User: A tryptophan on one loop of this target sits in the same site as a histidine-rich stretch on another, which is a striking surface to design against. The target is Cupin, from Gammaproteobacteria, and the binder is a nanobody of 119 residues. Here are the two chains.
Target sequence: MIKPDTAVNWNAVDKEQLGDLIVRQIVHGDELMMVKLTMKAGAVVKHHSHPNEQMTYILKGKIRFTHGWEMEQSTVLCAGDVLHLAANVPHAAECLEDTVDLDVFTPSRRDWFAANGNDYFAQSAEAGHD
Starting nanobody: QVKLQESGGGLVQPGGSLRLSCASSVPDFEDYAFGWYRQAPGKQRELVAGILTNGSTKYADSVKGRFTISRDDAKNTVFLQMNSLTTEDTAVYYCNARRLARGRVLKYWGQGTQVTVSS

This is the structural model for those sequences.
Amino acid sequence: MIKPDTAVNWNAVDKEQLGDLIVRQIVHGDELMMVKLTMKAGAVVKHHSHPNEQMTYILKGKIRFTHGWEMEQSTVLCAGDVLHLAANVPHAAECLEDTVDLDVFTPSRRDWFAANGNDYFAQSAEAGHD
Amino acid sequence: QVKLQESGGGLVQPGGSLRLSCASSVPDFEDYAFGWYRQAPGKQRELVAGILTNGSTKYADSVKGRFTISRDDAKNTVFLQMNSLTTEDTAVYYCNARRLARGRVLKYWGQGTQVTVSS
């Protein structure tokens, strides 16, 4: 958690390598989390859901999202695009190019820090995902 | 040549239980989300239960509290435990697997297993 009422640059935020294709950086407060993902072409985020509402903003690159329990909707996002994912909506993603995105969650992904938490990036660290 | 094979169906009395299995030979089983669907005569196929790669589950309202979906990634098998069965549960039950890969959604279906609830 960052110190209240402070600024940080992403360059100073610890980088976590997730498999060969994804680097994750996390800045969070109590209720909000921002996640910067730097991903290579071909990186895959497996089909999953979480109770956190999510906004995904593409800073750079090109990425395909699917959403819904049957992957019934598919959207390609490019730099400048924002995708909203409601709580519990299942989704997956595949990078069509090297991609940098910013994911915003509310509430914070506390499950990523719990001892018995369900960090799907850690589960698939051997394969790419976001 | 995708290989989802359902088993465990059969005839059961109302109030009884069955456990369906879906054995899978898809490569990288842990990358797939799975679902159990059913189709009764004259009706559309409906999702009964789903399980995502991170273990998140969903159930149709008609089966909540009675059915449980689970997956065993080490055995490449998905299960549906069905308790407190009624005649309304009579249908062919299908296993489905899906994932995103190489810019497309890959989907696979099994051939189905019949469940008949009758006295």
How does the starting design engage that surface?

Expert: First, a caution: every structure and every binding outcome we discuss comes from a structure prediction model, not from a measurement. Numbering simply runs along each chain as shown, not by an antibody scheme.

The tryptophan is the target's Trp69. In the model, the binder's Leu52, in CDR2, lies against it and against the target's His47, His48, Ser49 and Pro90. Nearby, the binder's Thr53 and Asn54 hydrogen-bond to the target's histidine loop. In CDR3, the binder's Arg98 reaches the backbone of the target's Glu70, while Leu100 covers Thr66, Ala92, Ala93 and Glu94. In CDR1, Asp31 forms a salt bridge with the target's Lys46. This design is the first parent.

User: Start with that salt bridge. The first step is a single mutation in CDR1, aspartate 31 to phenylalanine. What happens?

Expert: It ranks higher than the parent, so phenylalanine 31 is carried forward. The aspartate's salt bridge with the target's Lys46 is gone. In exchange, the ring lies against Lys46, Val44, Ala122, Gln123 and Ser124, a wider set of target residues. A likely reason is that a large hydrophobic side chain covers more of this mixed surface than a small charged one can, and that this outweighs the lost charge pair.

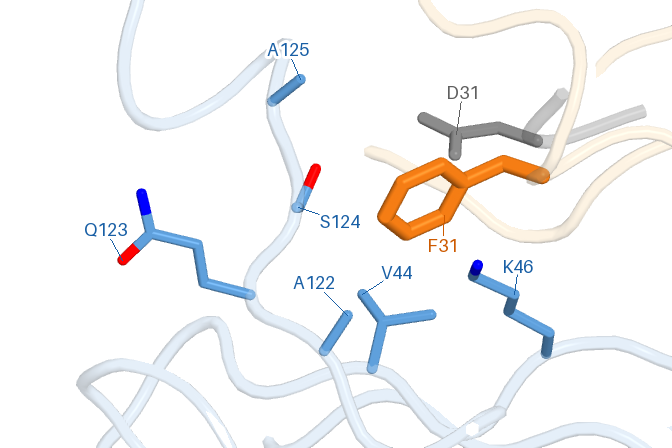
Close-up of aspartate 31 to phenylalanine, with the old side chain in gray, the new one in orange and target residues including Val44, Lys46 and Gln123 in blue. The close-ups each come from a single predicted structure, whose polar contacts are dashed; the text counts only contacts that most of the models share.

User: The next step makes three mutations at once: serine 56 to asparagine in CDR2, and arginine 102 to asparagine and lysine 107 to arginine in CDR3. How does the set do?

Expert: Together they are predicted to be advantageous, and all three join the parent. Serine 56 hydrogen-bonds to the target's Ser49; asparagine 56 keeps that bond and adds one to the same residue's backbone. Lysine 107 has no lasting contact with the target, whereas arginine 107 hydrogen-bonds to the backbone of Glu70 and Met71. Position 102 looks the same before and after, since its own backbone makes the hydrogen bond to the target's Glu94. The new bonds at 56 and 107 may explain the gain, but this step cannot divide the credit.

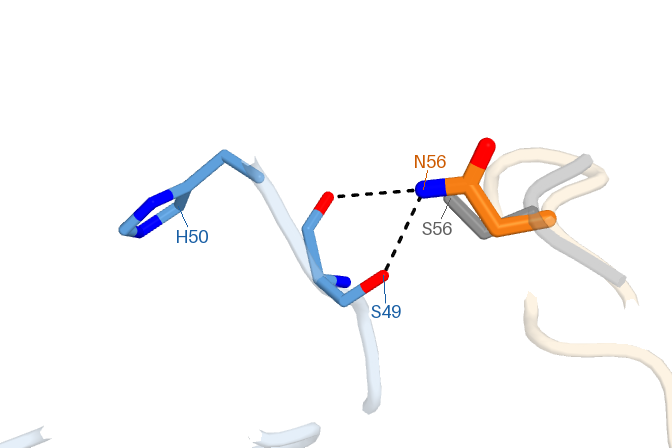
Close-up of serine 56 to asparagine, with the target's Ser49 and His50.

User: Now arginine 98 to serine, in CDR3. What does the arginine do in the current parent, and can serine stand in?

Expert: Serine ranks far lower, so the parent stays as it is. In that parent, the arginine's side chain hydrogen-bonds to the backbone of the target's Trp69 and rests against Met71. With serine, the prediction no longer settles on a trustworthy binding pose, so there are no new contacts to read. Serine is polar too, but it is short and uncharged, and it probably cannot replace what the long arginine provides.

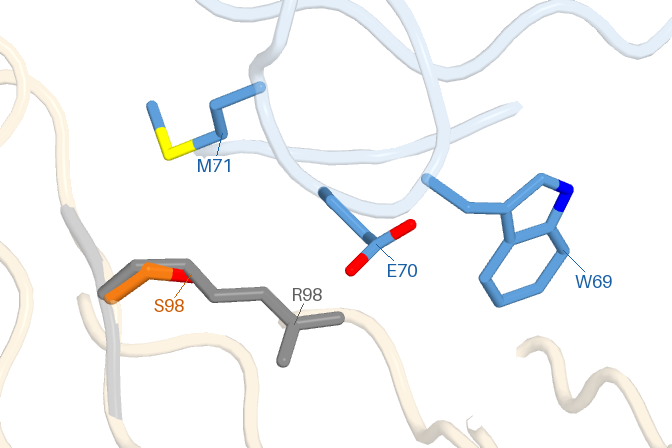
Arginine 98 to serine, laid onto the earlier design's pose, near the target's Trp69, Glu70 and Met71.

User: Two residues along the same loop, leucine 100 to tyrosine. The leucine touches Arg64, Thr66, Ala92, Ala93 and Glu94 on the target. What does an aromatic ring do there?

Expert: This mutation is predicted to be strongly damaging, and leucine 100 stays. The tyrosine does gain a hydrogen bond to the target's Arg64 and a contact with Met71, but it loses both alanines. There are losses elsewhere too: the binder's Arg98 no longer touches Met71, Gly103 drops its backbone hydrogen bond to Arg64, and Arg107 drops its bond to the backbone of Met71. The larger, more polar side chain seems to suit this spot less well than compact leucine, and one new hydrogen bond does not make up for it.

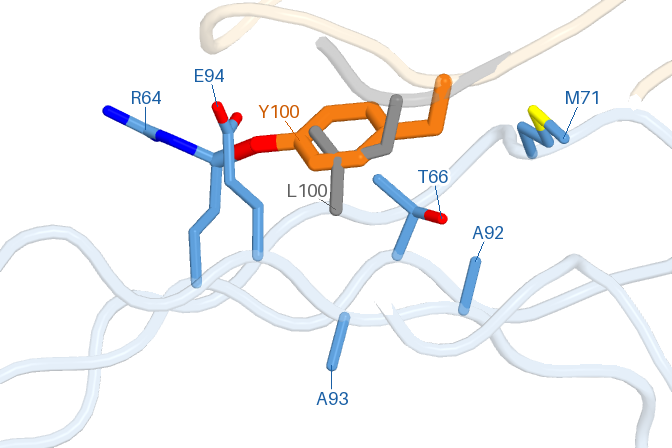
Close-up of leucine 100 to tyrosine, with target residues including Arg64, Thr66, Ala92 and Ala93.

User: The following step combines tyrosine 32 to serine in CDR1 with arginine 98 to serine and asparagine 102 to arginine in CDR3. How does that trio compare with the parent?

Expert: It ranks far lower, and none of the three is kept. Again the model finds no pose it can stand behind. Tyrosine 32 has no lasting contact with the target in the parent, and asparagine 102 offers only its backbone bond to Glu94. Arginine 98 to serine alone already brings a drop of this size, so it could account for the result, though the trio does not show what the other two contribute.

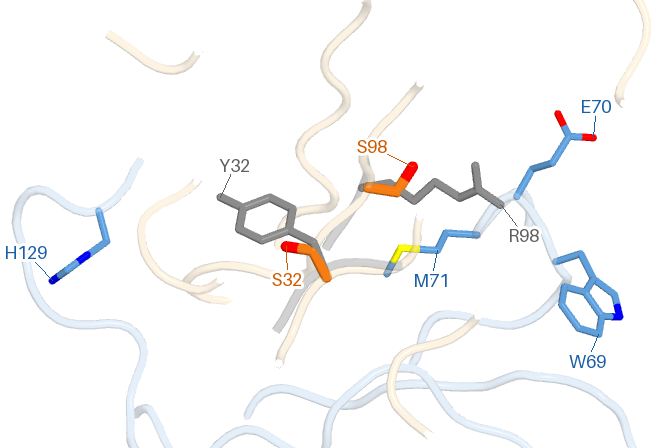
Tyrosine 32 to serine and arginine 98 to serine, laid onto the earlier design's pose, near the target's Trp69, Glu70, Met71 and His129.

User: Another trio, then: leucine 52 to asparagine in CDR2, with alanine 101 to tyrosine and asparagine 102 to histidine in CDR3. What is the outcome?

Expert: Deleterious, by a wide margin, so the parent is unchanged. No reliable pose emerges. Of the three positions, leucine 52 has the most to lose, as it touches the target's His47, His48, Ser49, Trp69 and Pro90. Alanine 101 only grazes Glu94, and asparagine 102 bonds to Glu94 through its backbone. Swapping a hydrophobic side chain for a polar one at 52 is a plausible cause, but these mutations arrive together and the blame cannot be assigned.

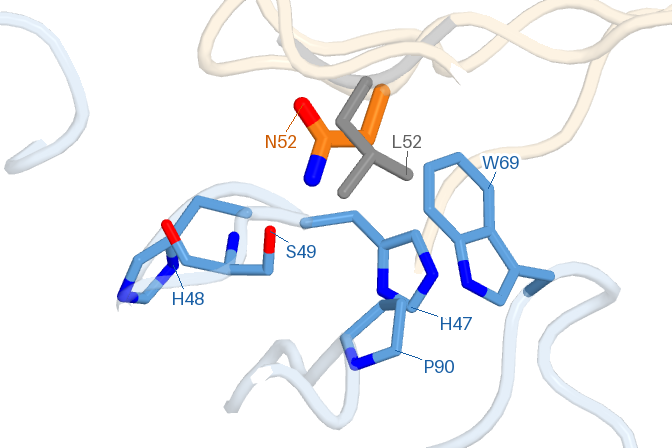
Leucine 52 to asparagine, laid onto the earlier design's pose, near the target's His47, His48, Ser49, Trp69 and Pro90.

User: What about position 102 by itself, asparagine to leucine?

Expert: It is predicted to be neutral, and the parent keeps asparagine. Polar or greasy, the residue makes the same contact: a hydrogen bond from its backbone to the target's Glu94. That probably explains the indifference, because the side chain is not what holds on to the target here.

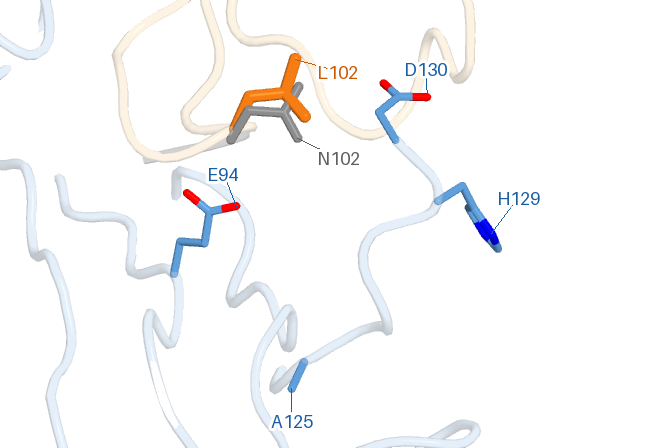
Close-up of asparagine 102 to leucine, with the target's Glu94, Ala125, His129 and Asp130.

User: Back to CDR1, where phenylalanine 31 is now part of the parent. The step is phenylalanine 31 to proline. Does a smaller hydrophobic residue serve?

Expert: No, it ranks far lower, and phenylalanine stays. The ring lies against the target's Val44 and Lys46; proline manages only a light touch on Lys46 and loses Val44 altogether. Being hydrophobic is apparently not enough at this position, and the size of the side chain seems to matter as well.

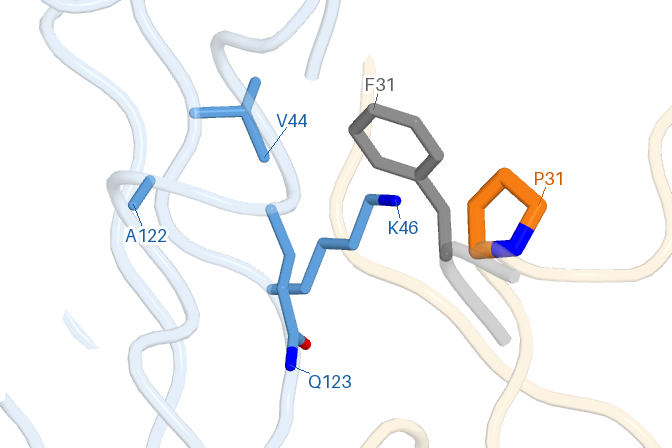
Close-up of phenylalanine 31 to proline, with the target's Val44, Lys46, Ala122 and Gln123.

User: Next, leucine 52 to arginine, on its own. Could a long, charged side chain work beside the histidines and the tryptophan?

Expert: The prediction says it is severely damaging, and leucine 52 is retained. The leucine's contacts with the target's His47, His48, Ser49, Trp69 and Pro90 have no dependable replacement, as the pose itself becomes uncertain. A charged group probably fits poorly where the parent places a hydrophobic one. This result, unlike the earlier trio, belongs to position 52 alone.

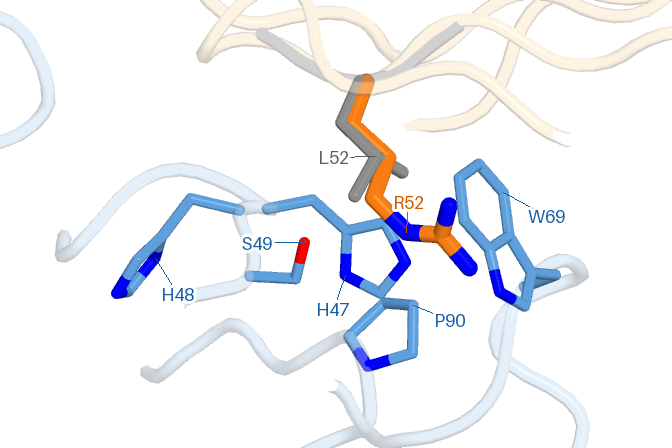
Leucine 52 to arginine, laid onto the earlier design's pose, near the target's His47, His48, Ser49, Trp69 and Pro90.

User: And arginine 98 to proline?

Expert: Far lower in rank than the parent, so arginine remains. Proline's side chain cannot hydrogen-bond to the backbone of the target's Trp69 as the arginine does, and the model gives no confident placement for the variant. Like serine, it lacks arginine's length and charge.

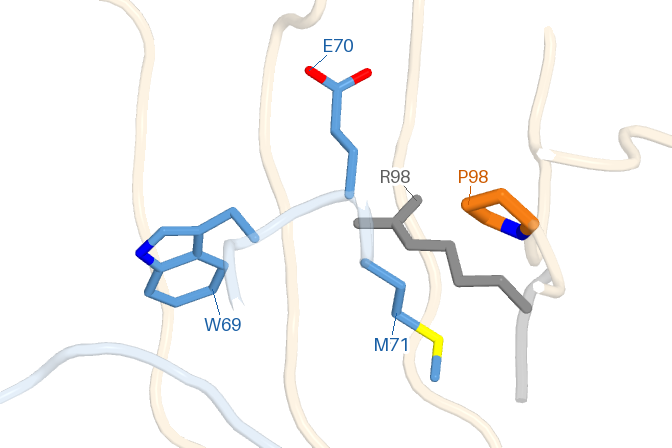
Arginine 98 to proline, laid onto the earlier design's pose, near the target's Trp69, Glu70 and Met71.

User: Here is a subtler one in CDR1, glutamate 30 to aspartate. The charge is the same and the side chain is shorter. Does anything change?

Expert: The ranking hardly moves, so the mutation counts as tolerated and is not carried forward. The contacts do change: glutamate 30 only brushes the target's Lys46, while aspartate 30 forms a salt bridge with it. Why that apparent gain brings no better rank is not something the contacts explain.

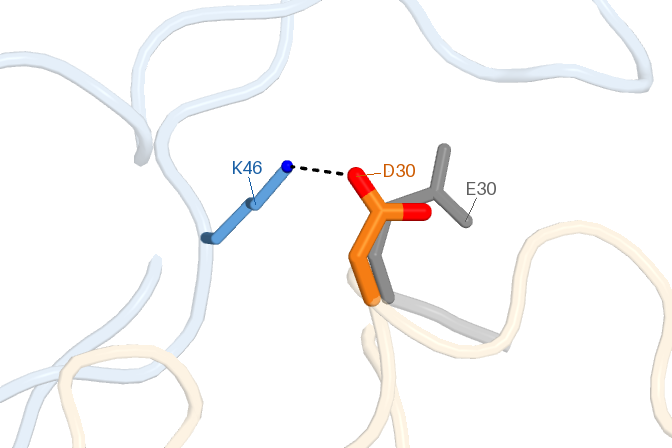
Close-up of glutamate 30 to aspartate, with the target's Lys46.

User: Position 98 once more, arginine to tyrosine this time. Tyrosine is large and can hydrogen-bond, so how does it fare?

Expert: It is predicted to be highly deleterious, and the parent keeps its arginine. No trustworthy pose shows tyrosine taking over the bond to the backbone of Trp69 or the contact with Met71. Tyrosine has bulk and a polar group but no positive charge. Serine, proline and tyrosine all fail here, which suggests that the site depends on arginine's particular mix of length, charge and hydrogen bonding.

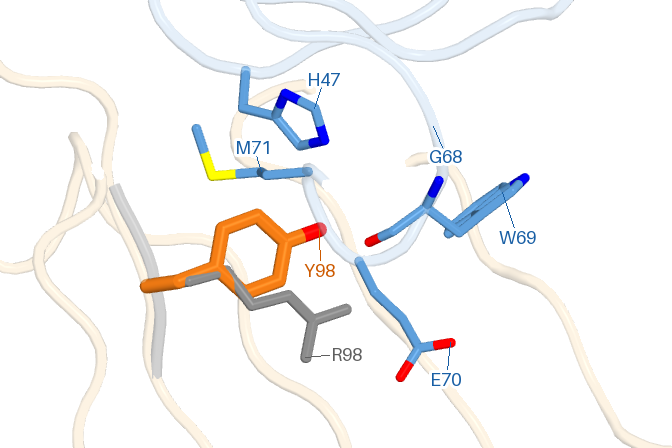
Arginine 98 to tyrosine, laid onto the earlier design's pose, near target residues including Trp69, Glu70 and Met71.

User: Now asparagine 102 to arginine, which puts back the residue of the starting design. Where does it rank?

Expert: Level with the parent, which therefore stays as it is. The backbone hydrogen bond to the target's Glu94 persists, as it does with leucine. It also suggests that the change at 102 adds little to the earlier gain it shared with positions 56 and 107.

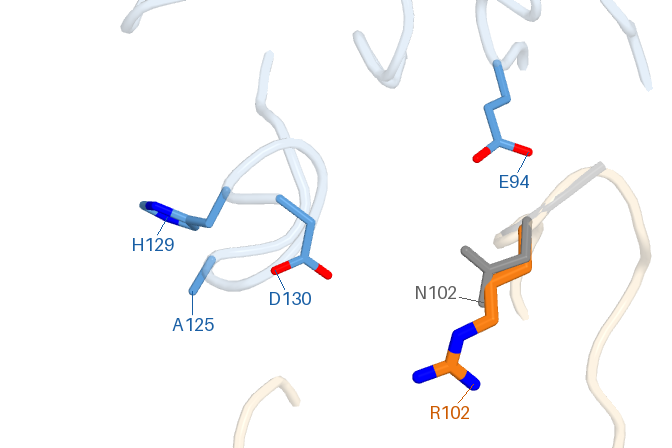
Close-up of asparagine 102 to arginine, with the target's Glu94, Ala125, His129 and Asp130.

User: In CDR1 again, alanine 33 to serine. The alanine rests against the target's His47. What does a hydroxyl add?

Expert: The variant ranks higher, and serine 33 enters the parent. It keeps the contact with the target's His47 and adds a hydrogen bond to it. Elsewhere, the binder's framework Leu47 now touches the target's Glu70. The likely reason is that serine is small enough to fit where alanine does, yet polar enough to bond with the histidine.

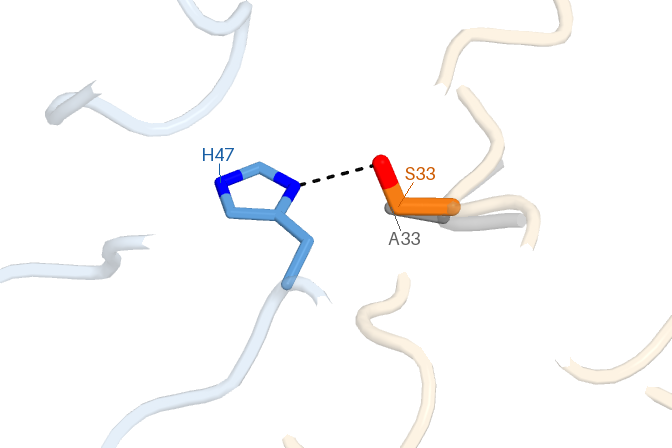
Close-up of alanine 33 to serine, with the target's His47.

User: With serine 33 in place, the step is threonine 57 to alanine, in CDR2. What does the threonine contribute?

Expert: Very little, it seems: the mutation is predicted to be neutral and the parent is unchanged. Both threonine and alanine make only slight contact with the target's Trp69, so trimming the side chain and removing its hydroxyl costs nothing visible.

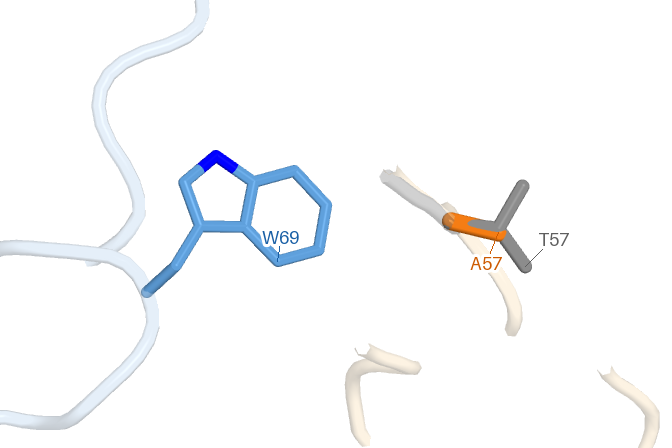
Close-up of threonine 57 to alanine, with the target's Trp69.

User: Another combination: phenylalanine 31 to glutamine in CDR1, asparagine 54 to histidine in CDR2 and alanine 101 to histidine in CDR3. How does it rank?

Expert: Far below the parent, and all three are dropped. The pose is no longer predicted with confidence. The parent's phenylalanine 31 covers the target's Val44, Lys46, Gln123 and Ser124, and asparagine 54 touches His48 and hydrogen-bonds to the backbone of Ser49, so two working positions are disturbed at once. Alanine 101 has little contact to lose. Polar glutamine may well be a poor substitute for the ring, but the step does not separate the three.

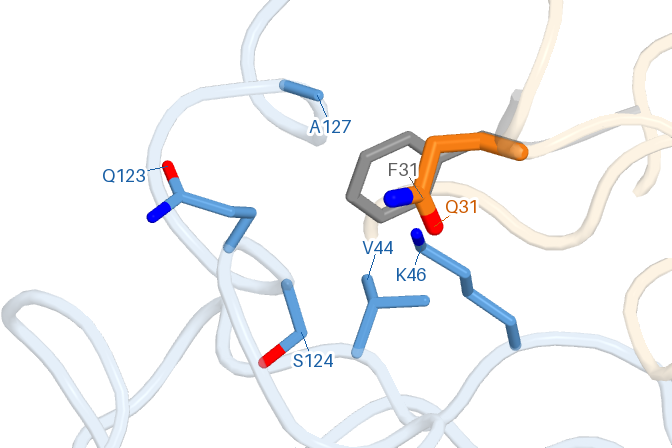
Phenylalanine 31 to glutamine, laid onto the earlier design's pose, near target residues including Val44, Lys46, Gln123 and Ser124.

User: One more trio: leucine 52 to valine in CDR2, with asparagine 102 to aspartate and glycine 103 to serine in CDR3. What does the prediction say?

Expert: The set is tolerated, ranking about even with the parent, so nothing is carried forward. Valine 52 still touches the target's His47, His48, Trp69 and Pro90, losing only Ser49. Residues 102 and 103 keep their backbone hydrogen bonds, 102 to Glu94 and 103 to both Arg64 and Glu94. Valine is hydrophobic like leucine, which probably helps it fill the same role, though a small effect from one mutation could be masking another.

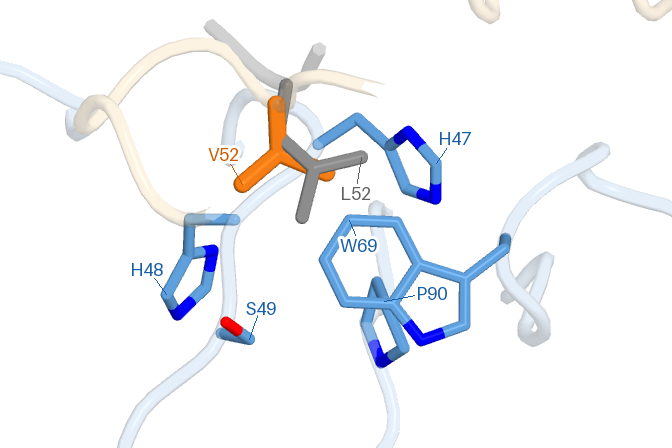
Close-up of leucine 52 to valine, with the target's His47, His48, Ser49, Trp69 and Pro90.

User: So which design stands as the overall best?

Expert: It is the parent that gained serine 33. It differs from the starting design by aspartate 31 to phenylalanine, alanine 33 to serine, serine 56 to asparagine, arginine 102 to asparagine and lysine 107 to arginine. It ranks far higher than the start, with a confidently predicted interface, though whether it really binds is unknown.
Final nanobody: QVKLQESGGGLVQPGGSLRLSCASSVPDFEFYSFGWYRQAPGKQRELVAGILTNGNTKYADSVKGRFTISRDDAKNTVFLQMNSLTTEDTAVYYCNARRLANGRVLRYWGQGTQVTVSS

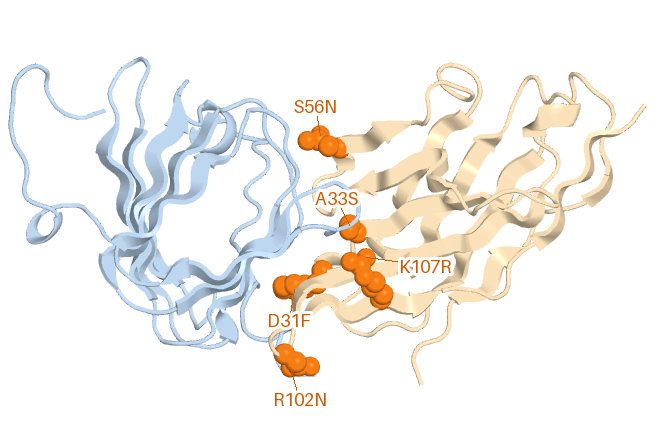
The whole final complex, with the target in pale blue, the binder in pale orange and the side chains that differ from the start as orange spheres.

User: What, then, does this target want from a binder?

Expert: The predictions favor a hydrophobic side chain at binder position 52, facing the target's histidine loop, Trp69 and Pro90. Leucine serves, and valine is tolerated in company. Arginine alone is badly damaging, and asparagine appears in a trio that fails.

At position 31, they favor a large aromatic residue over Val44 and Lys46. Phenylalanine outranks aspartate, proline is far worse, and glutamine fails in company.

Position 98 calls for arginine, reaching the backbone near Trp69; serine, proline and tyrosine each lose the confident pose. Position 100 favors compact, hydrophobic leucine against Thr66 and the alanines, and tyrosine is a poor trade despite its new hydrogen bond.

Small and polar suits position 33, where serine can bond to His47. Asparagine 56 and arginine 107 add plausible hydrogen bonds to the target's backbone, but their gain came as a set and neither is proven alone.

Other positions are more forgiving. At 102, asparagine, leucine and arginine rank alike, as the contact with Glu94 comes from the binder's backbone. Glutamate 30 to aspartate and threonine 57 to alanine also change little.

What to avoid, then, is putting charge at 52, shrinking the ring at 31 or replacing arginine 98. Nor should a new hydrogen bond or salt bridge be taken as a gain by itself: tyrosine 100 and aspartate 30 each add one, and neither ranks higher.